Reading a nanobody's interface with a bacterial glutaredoxin, one candidate at a time

The target is a glutaredoxin from bacteria, possibly one domain of a longer protein, and the binder is a nanobody; residue numbers simply count along each chain.

Target sequence: MPIVELYTSPFCGYCIVAKRLLVDRNLNYVEVDLSNEPNRRSEMLLRSGGSHTVPQIFINNKHVGGCNELRALDRSGELSKMIST

Starting nanobody sequence: QVQLQESGGGLVQAGGSLRLSCAASAALSSFKSVGWYRQAPGKERAAAAAATSSGELLAADSVKGRFTISRDNAKNTVYLQMNSLKPEDTAVYYCAARPRGPYAWDYWGQGTQVTVSS

Predicted complex (target, then binder):
């Protein structure tokens, strides 16, 4: 099973969409809610190579990007391959 | 094919300093970011510091105030100045360059050992 991590904040529509997609694919994920852990915003920036927006999504420590990138990964079938490996 | 060459690792006493260099075979502006990861014994590789193509200088909380990343665009080189070194900074330090665009694999150097004696 892949390790999926998201950085999120409250009232973030793209975060909701990203989490819903992961749930629909039966993927567990670890959520870092930046309202609860604001000191981890710098961690998000460093791990993403400078991406300032939420969500930021990592699968097996590889930076996928945000919601649009996750949807693209899903549409291409690459997310399905990651799940089965 | 991008190549990254690290140098500057070695053995240093606690409280000391080292400067790591990473020379890239391509212009630094061609990457989203270039930075340093480290892997301490028994730990997962973790990002330590990065310089983005937009000019941001980023560092992990554990090294803020002690490590300073900088770059020389003319030499395609990124530097990591490590001050006030602690034994827990002992690790293999890897240079990594992130291509622009999603899902791209990072380019990695071979790594350089930094050992901080107490």
């Amino acid at each position: 099973m892949p390790i999926v991590e998201l950085y999120t904040s409250p009232f973030c529509g793209y975060c909701i969409v990203a989490k819903r997609l992961l749930v629909d694919r039966n993927l567990n994920y670890v959520e870092v809610d930046l309202s609860n852990e604001p000191n981890r915003r710098s961690e998000m920036l460093l791990r993403s190579g400078g991406s300032h927006t939420v969500p930021q999504i990592f699968i097996n420590n590889k930076h996928v990007g945000g919601c649009n990138e996750l949807r693209a990964l899903d549409r291409s079938g690459e997310l399905s391959k990651m799940i089965s490996t | 094919q991008v190549q990254l060459q690290e140098s500057g690792g070695g053995l240093v006493q606690a409280g000391g300093s080292l400067r790591l260099s990473c020379a890239a075979s391509a212009a630094l502006s061609s990457f989203k970011s270039v930075g340093w990861y480290r892997q301490a014994p028994g730990k997962e590789r973790a990002a330590a510091a990065a310089a983005t193509s937009s000019g941001e200088l980023l560092a992990a909380d554990s090294v803020k105030g002690r490590f300073t990343i900088s770059r020389d665009n003319a030499k395609n080189t990124v530097y990591l100045q490590m001050n006030s070194l602690k034994p827990e900074d002992t690790a293999v330090y890897y240079c990594a360059a992130r291509p622009r665009g999603p899902y791209a694999w990072d380019y990695w150097g071979q790594g350089t050992q930094v050992t901080v004696s107490s």

Everything here is computed: the structures are models, and each verdict comes from a structure prediction model's view of the interface, not from an experiment.

What is the impact of K32R + R98I, one mutation in CDR1 and one in CDR3, on the binding strength of the starting nanobody? Predicted binding strength decreases, and by a large margin, so the starting design stays the current lead. In that design, the binder's K32 hydrogen-bonds to the target's S51 and to the backbone of S48, while the binder's R98 hydrogen-bonds to the backbone of R47 and S48. With both mutations in place, the model no longer settles on a reliable placement, so the new contacts can't be read. K32R keeps the positive charge, whereas R98I swaps a charged, hydrogen-bonding side chain for a greasy one. That loss may matter, but the pair can't tell us which mutation does the harm.

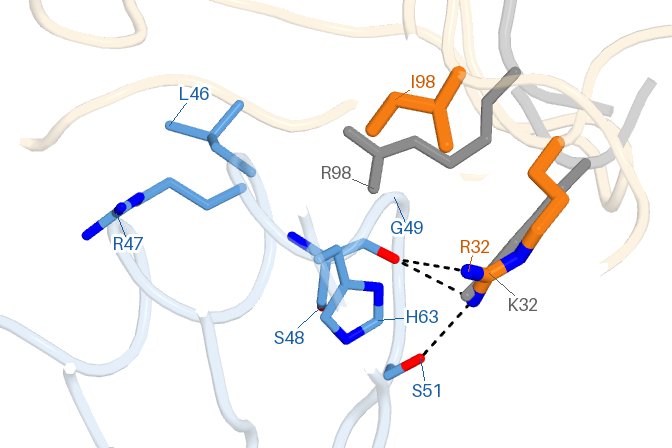
The K32R + R98I candidate near the target's R47, S48, S51 and H63, with the old side chains gray, the new ones orange and the target's residues blue. Dashes in these pictures mark polar contacts in a single prediction; a bond that most other predictions lack is treated as absent in the text.

What consequence does S33A + R98I have for the binding of the nanobody to its target? Binding is predicted to become weaker, and the lead doesn't change. The binder's S33, in CDR1, rests against the target's G49, and A33 still does. At position 98 the arginine's hydrogen bonds to the backbone of R47 and S48 disappear, leaving an isoleucine that only grazes L46, R47, S48 and G49. A likely reason is that isoleucine's nonpolar side chain can't replace those polar contacts. S33A also removes a hydroxyl, so its share remains open.

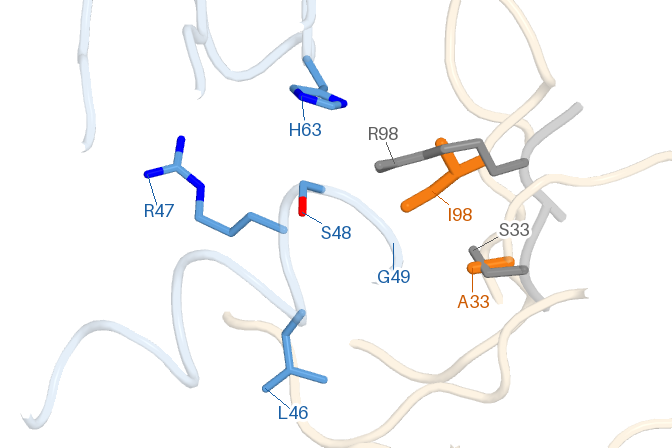
The S33A + R98I candidate beside the target's L46, R47, S48 and G49.

Does R98K + P102G + A104S, all in CDR3, give this nanobody better affinity for the target than the current lead has? Yes, better affinity is predicted, and this candidate becomes the lead. The new K98 hydrogen-bonds to the backbone of the target's S48 and to H63. S104 hydrogen-bonds to the backbone of H63, where A104 made no lasting contact. P102 only brushed E69, and G102 touches nothing steadily. Nearby, the binder's S33 gains a hydrogen bond to the backbone of G49, and the backbones of R45 and Y103 bond to N61 and H63. There are costs too: K32 loses its bond to the backbone of S48, Y103 its packing on L73, and W105 its packing on K62. The new polar contacts around H63 plausibly help, but the three mutations arrive together and none can claim the gain.

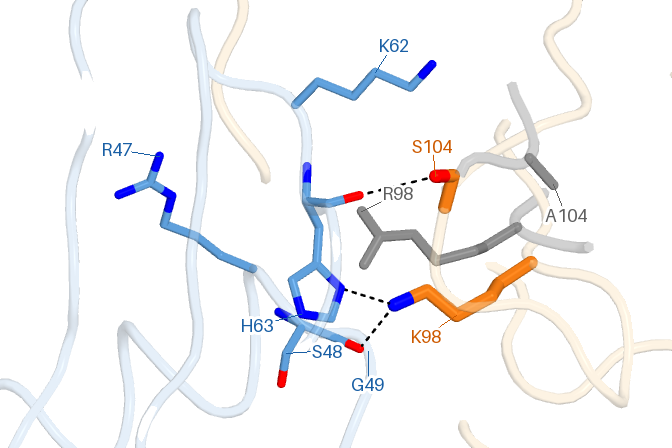
R98K and A104S near the target's R47, S48, G49, K62 and H63.

How would you categorise L58A, a single mutation in CDR2: affinity-enhancing, affinity-reducing or affinity-neutral? Affinity-reducing, the prediction says, and strongly so; the lead is kept. The binder's L58 packs on the target's L45 and L46, a greasy patch on a helix. With alanine there, the predicted complex becomes too uncertain to read. Since this is the only change, the loss belongs to it. Alanine is nonpolar as well, so the probable problem is size: too little side chain to cover the two leucines.

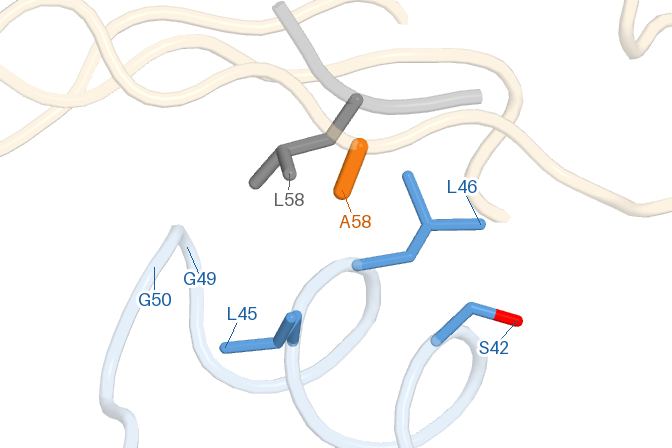
L58A beside the target's S42, L45, L46, G49 and G50.

Is binding impaired by E56S + K98N, one mutation in CDR2 and one in CDR3? Yes, it is predicted to be badly impaired, and the lead stands. The binder's E56 packs on the target's H52 and hydrogen-bonds to it. K98 holds the backbone of S48 and the side chain of H63. Both replacements are shorter and uncharged, which may leave them poorly equipped to keep these contacts. The model gives no dependable arrangement for the new side chains, though, and the two effects can't be separated.

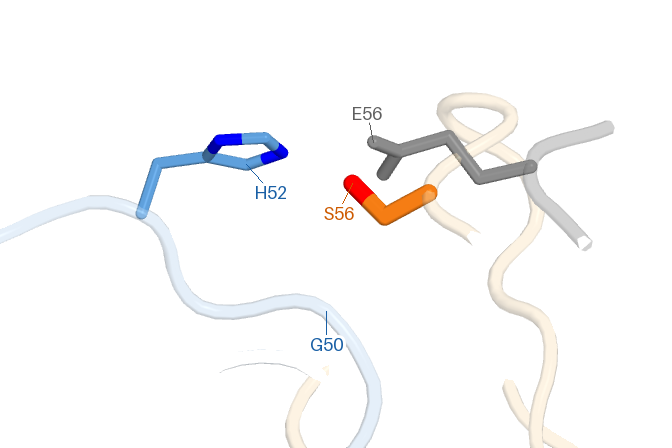
E56S laid onto the earlier design's pose, with the target's G50 and H52.

What is the call on Y103E + D106A, both in CDR3: keep, cut or indifferent? Keep; binding is predicted to improve, and this candidate takes over as the lead. The result is surprising on paper. In the previous lead, the binder's Y103 packs on the target's G65 and E69, hydrogen-bonds to E69, and uses its backbone to bond to H63. E103 keeps the packing and the backbone bond, but gives up the bond to E69 and sets a negative charge near another negative charge. S104 also loses its hydrogen bond to the backbone of H63. Position 106 has no steady target contact before or after. The contacts don't explain the improvement, and the two mutations aren't separated.

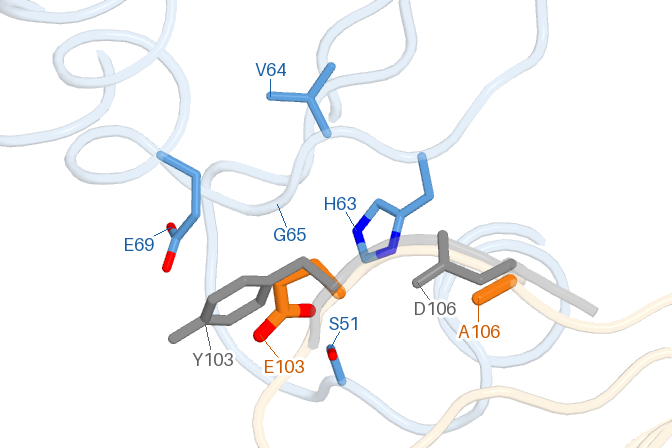
Y103E and D106A near the target's S51, H63, V64, G65 and E69.

What is the impact of K98I + E103F + S104A, again all in CDR3, on binding strength? Predicted binding strength is essentially unaffected, so the current lead is retained. I98 loses the lysine's hydrogen bonds to the backbone of S48 and to H63, and merely skims S48 and G49. F103 keeps its packing on the target's G65 and E69 and its backbone bond to H63, without placing a negative charge near E69. A104, like S104 before it, scarcely meets H63. The binder's R45 also loses its backbone bond to N61. Removing the like charges at 103 may offset what is lost at 98, but that balance is a guess from a combined change.

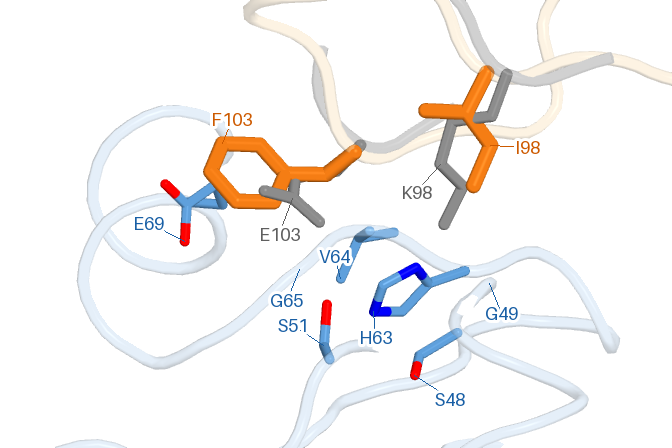
K98I and E103F near the target's S48, G49, H63, G65 and E69.

What consequence does T52I, a lone mutation in CDR2, have for binding? Binding is predicted to become weaker, and the lead carries on unchanged. The binder's T52 lightly touches the target's G49 and G50, while I52 packs against both. More contact thus comes with a poorer prediction, and here the effect belongs to one mutation. Perhaps the bulkier, fully nonpolar side chain suits this glycine stretch less well than a small polar one, but the contacts alone don't show why.

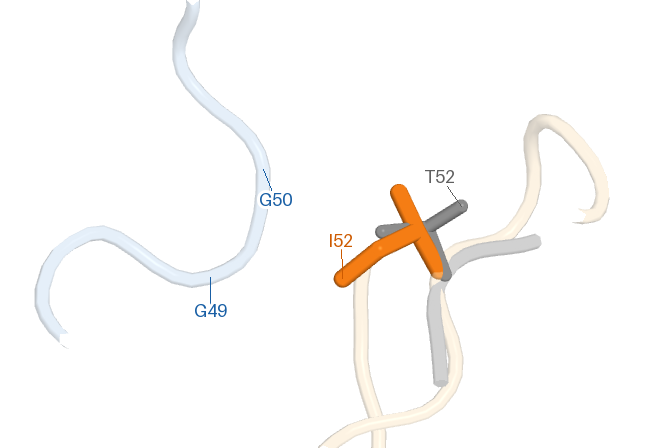
T52I beside the target's G49 and G50.

Does L58Y + K98F give this nanobody better affinity than the current lead has? No, much poorer affinity is predicted, and the lead stays put. The leucine at 58 covers the target's L45 and L46, and the lysine at 98 bonds to the backbone of S48 and to H63. Neither replacement has a trustworthy position in the model. Tyrosine brings a polar hydroxyl towards a greasy patch, and phenylalanine can't make the lysine's side-chain hydrogen bonds. Either could contribute, and this candidate doesn't say which.

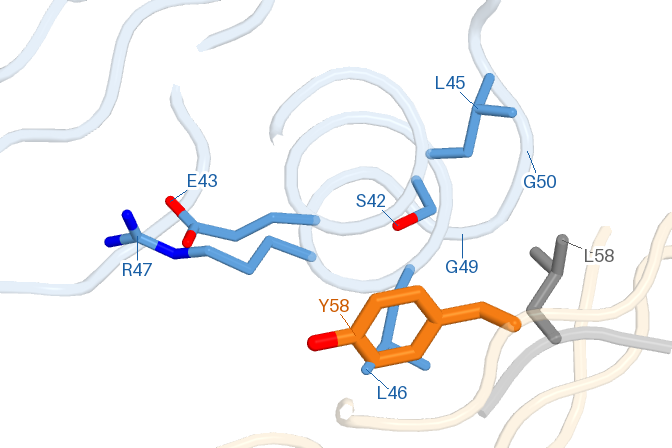
L58Y laid onto the earlier design's pose, near the target's L45, L46, G49 and G50.

Where does S33F + L58M + A59N belong: affinity-enhancing, affinity-reducing or affinity-neutral? Affinity-reducing, with a large predicted drop, so the lead isn't replaced. In the lead, the binder's S33 packs on the target's G49 and hydrogen-bonds to its backbone, L58 packs on L45 and L46, and A59 just reaches L46. The model can't place the altered side chains with confidence. S33F trades a small polar residue for a large greasy one, which could cost the bond at G49. L58M stays nonpolar, and nothing here isolates its effect or that of A59N.

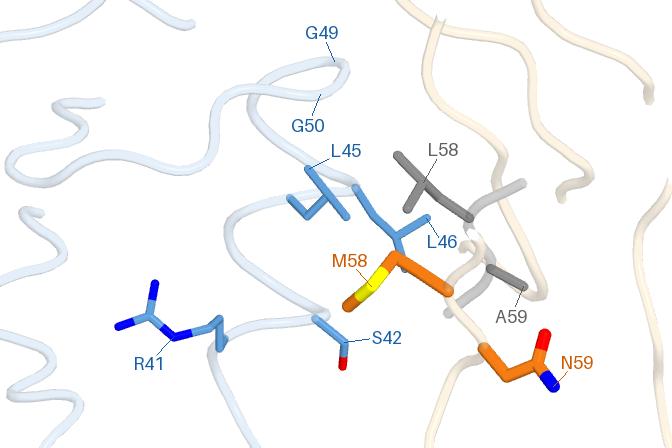
L58M and A59N near the target's R41, S42, L45, L46, G49 and G50.

Is binding impaired by E103V + S104R + W105R, three neighbours in CDR3? Yes, it is predicted to be impaired, and the lead remains. V103 still packs on the target's E69 but loses contact with G65 and the backbone bond to H63. The binder's W105 had packed on G49 and hydrogen-bonded to the backbone of R47; R105 does neither steadily. R104 finds no lasting contact either. K32 regains bonds to S51 and the backbone of S48, while K98 exchanges its bonds to S48 and H63 for one to the backbone of R47. S33 lets go of G49's backbone. Losing the aromatic W105 may be part of the cost, though the three mutations share the blame.

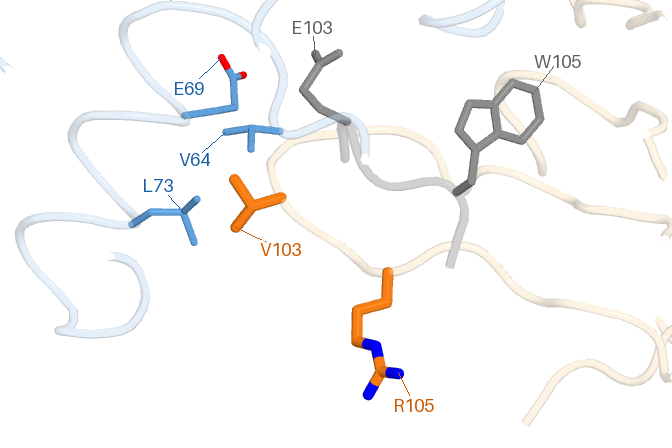
E103V and W105R with the old binder laid onto the new pose, near the target's V64, E69 and L73.

What is the call on A50F + L58I + K98Y, two mutations in CDR2 and one in CDR3: keep, cut or indifferent? Cut; binding is predicted to worsen greatly, and the lead holds. The binder's A50 lies at the edge of L46, L58 packs on L45 and L46, and K98 bonds to the backbone of S48 and to H63. None of the three new residues is placed reliably. A50F adds a great deal of bulk in a tight spot beside L58, a plausible source of trouble. L58I is nonpolar and similar in size to leucine, so it can't be judged from this mixture.

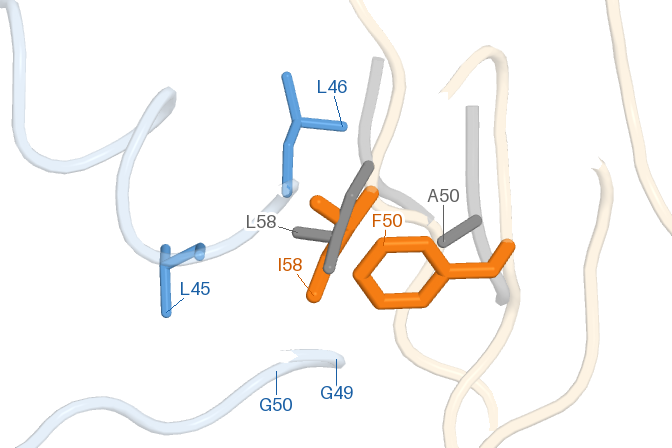
A50F and L58I near the target's L45, L46, G49 and G50.

What is the impact of L58S + E103H on binding strength? Predicted binding strength decreases, and the lead is unchanged. S58 still packs on the target's L46 but no longer on L45. H103 keeps the packing on G65 and E69 and the backbone bond to H63, and adds a hydrogen bond to E69. That new bond doesn't rescue the candidate. A small, polar serine is a poor match for two leucines, which probably accounts for some of the loss, but the effect of E103H isn't isolated.

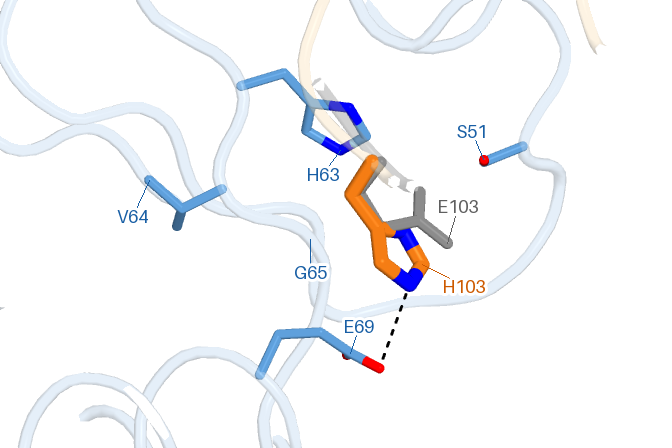
E103H near the target's S51, H63, V64, G65 and E69.

What consequence does K32R + G102P + E103Y have for binding? Binding is predicted to become much weaker, and the lead keeps its place. In this lead, neither K32 nor G102 has a steady target contact, while E103 packs on G65 and E69 and bonds through its backbone to H63. After the change, the model offers no reliable pose. P102 and Y103 both belonged to the starting design, so neither is hopeless in itself; the trouble may lie in how they combine with the later mutations or with K32R. The contacts can't settle it.

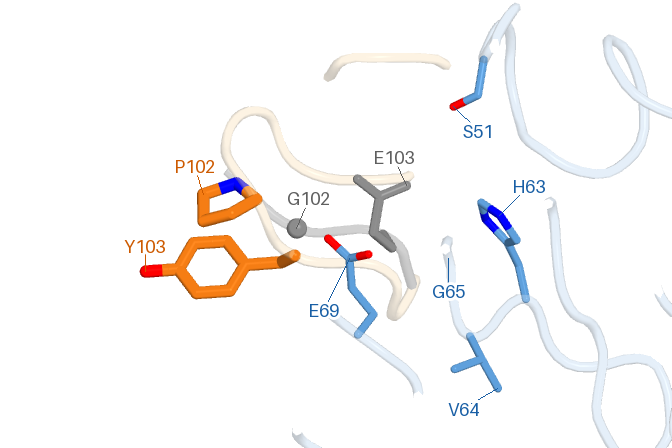
G102P and E103Y near the target's S51, H63, V64, G65 and E69.

Does L58F, on its own in CDR2, give this nanobody better affinity than the current lead has? Yes, better affinity is predicted, and L58F is carried forward as the new lead. F58 keeps the leucine's packing on the target's L45 and L46 and extends it to G50. As the only mutation, it earns the credit. The likely reason is simple: a larger, wholly nonpolar aromatic side chain covers more of this greasy patch.

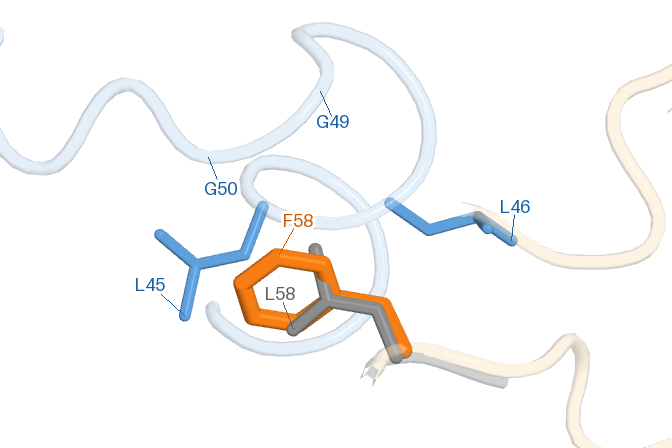
L58F beside the target's L45, L46, G49 and G50.

How should A50N + E103H be categorised: affinity-enhancing, affinity-reducing or affinity-neutral? Affinity-reducing, by prediction, so the lead with F58 is kept. N50 gains a hydrogen bond to the backbone of the target's L46, and H103 gains one to E69. Against that, E103's hydrogen bond to S51 is gone, and the binder's S33 loses its bond to the backbone of G49. Those losses may outweigh the gains, but the contacts don't prove it, and the two mutations aren't separated.

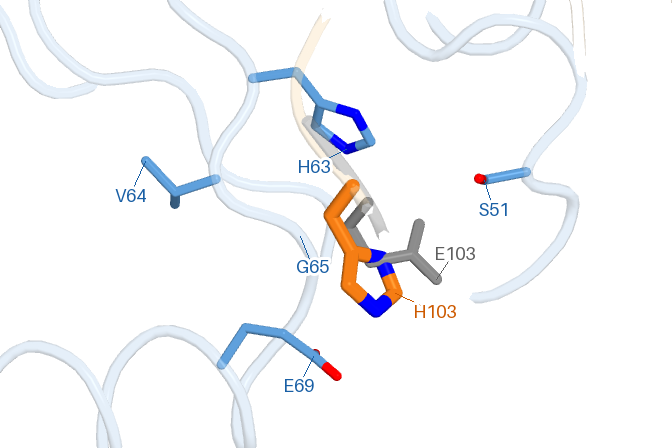
E103H near the target's S51, H63, V64, G65 and E69.

The best design overall is therefore the L58F candidate, which also carries R98K, P102G, Y103E, A104S and D106A. It is predicted to bind far better than the starting nanobody.

Final nanobody sequence: QVQLQESGGGLVQAGGSLRLSCAASAALSSFKSVGWYRQAPGKERAAAAAATSSGELFAADSVKGRFTISRDNAKNTVYLQMNSLKPEDTAVYYCAAKPRGGESWAYWGQGTQVTVSS

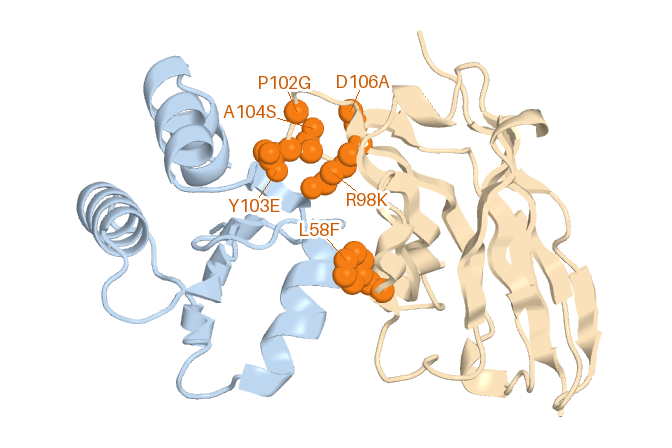
The whole final complex, with the target pale blue, the binder pale orange and the side chains that differ from the start shown as orange spheres.

What does this target want from a binder? The clearest lesson is at position 58, over the target's L45 and L46. The predictions favor a large nonpolar side chain: phenylalanine beats leucine, and alanine alone is much worse. Serine, tyrosine, methionine and isoleucine all appear in losing candidates, but always with other mutations, so their own effects stay uncertain.

At position 98, the predictions favor a side chain that can hydrogen-bond around S48 and H63, with lysine in the best design. Replacements lacking a positive charge usually accompany losses, yet K98I sits in a candidate that breaks even, so this preference isn't absolute. At 103, glutamate serves well beside G65, E69 and H63 despite the nearby like charge. Phenylalanine is tolerated in one combination, and histidine's extra bond to E69 comes with weaker predictions both times, never in isolation.

Around the glycine stretch, small polar residues look the safer choice: keep S33 near G49 and T52 near G49 and G50, where isoleucine alone does harm. Keep A50 small and E56 able to reach H52, and retain the aromatic W105 near R47 and G49, though the evidence for these three comes only from combined mutations. Above all, avoid shrinking position 58, and don't assume that an added contact means better binding: T52I gains packing and is still predicted to be worse.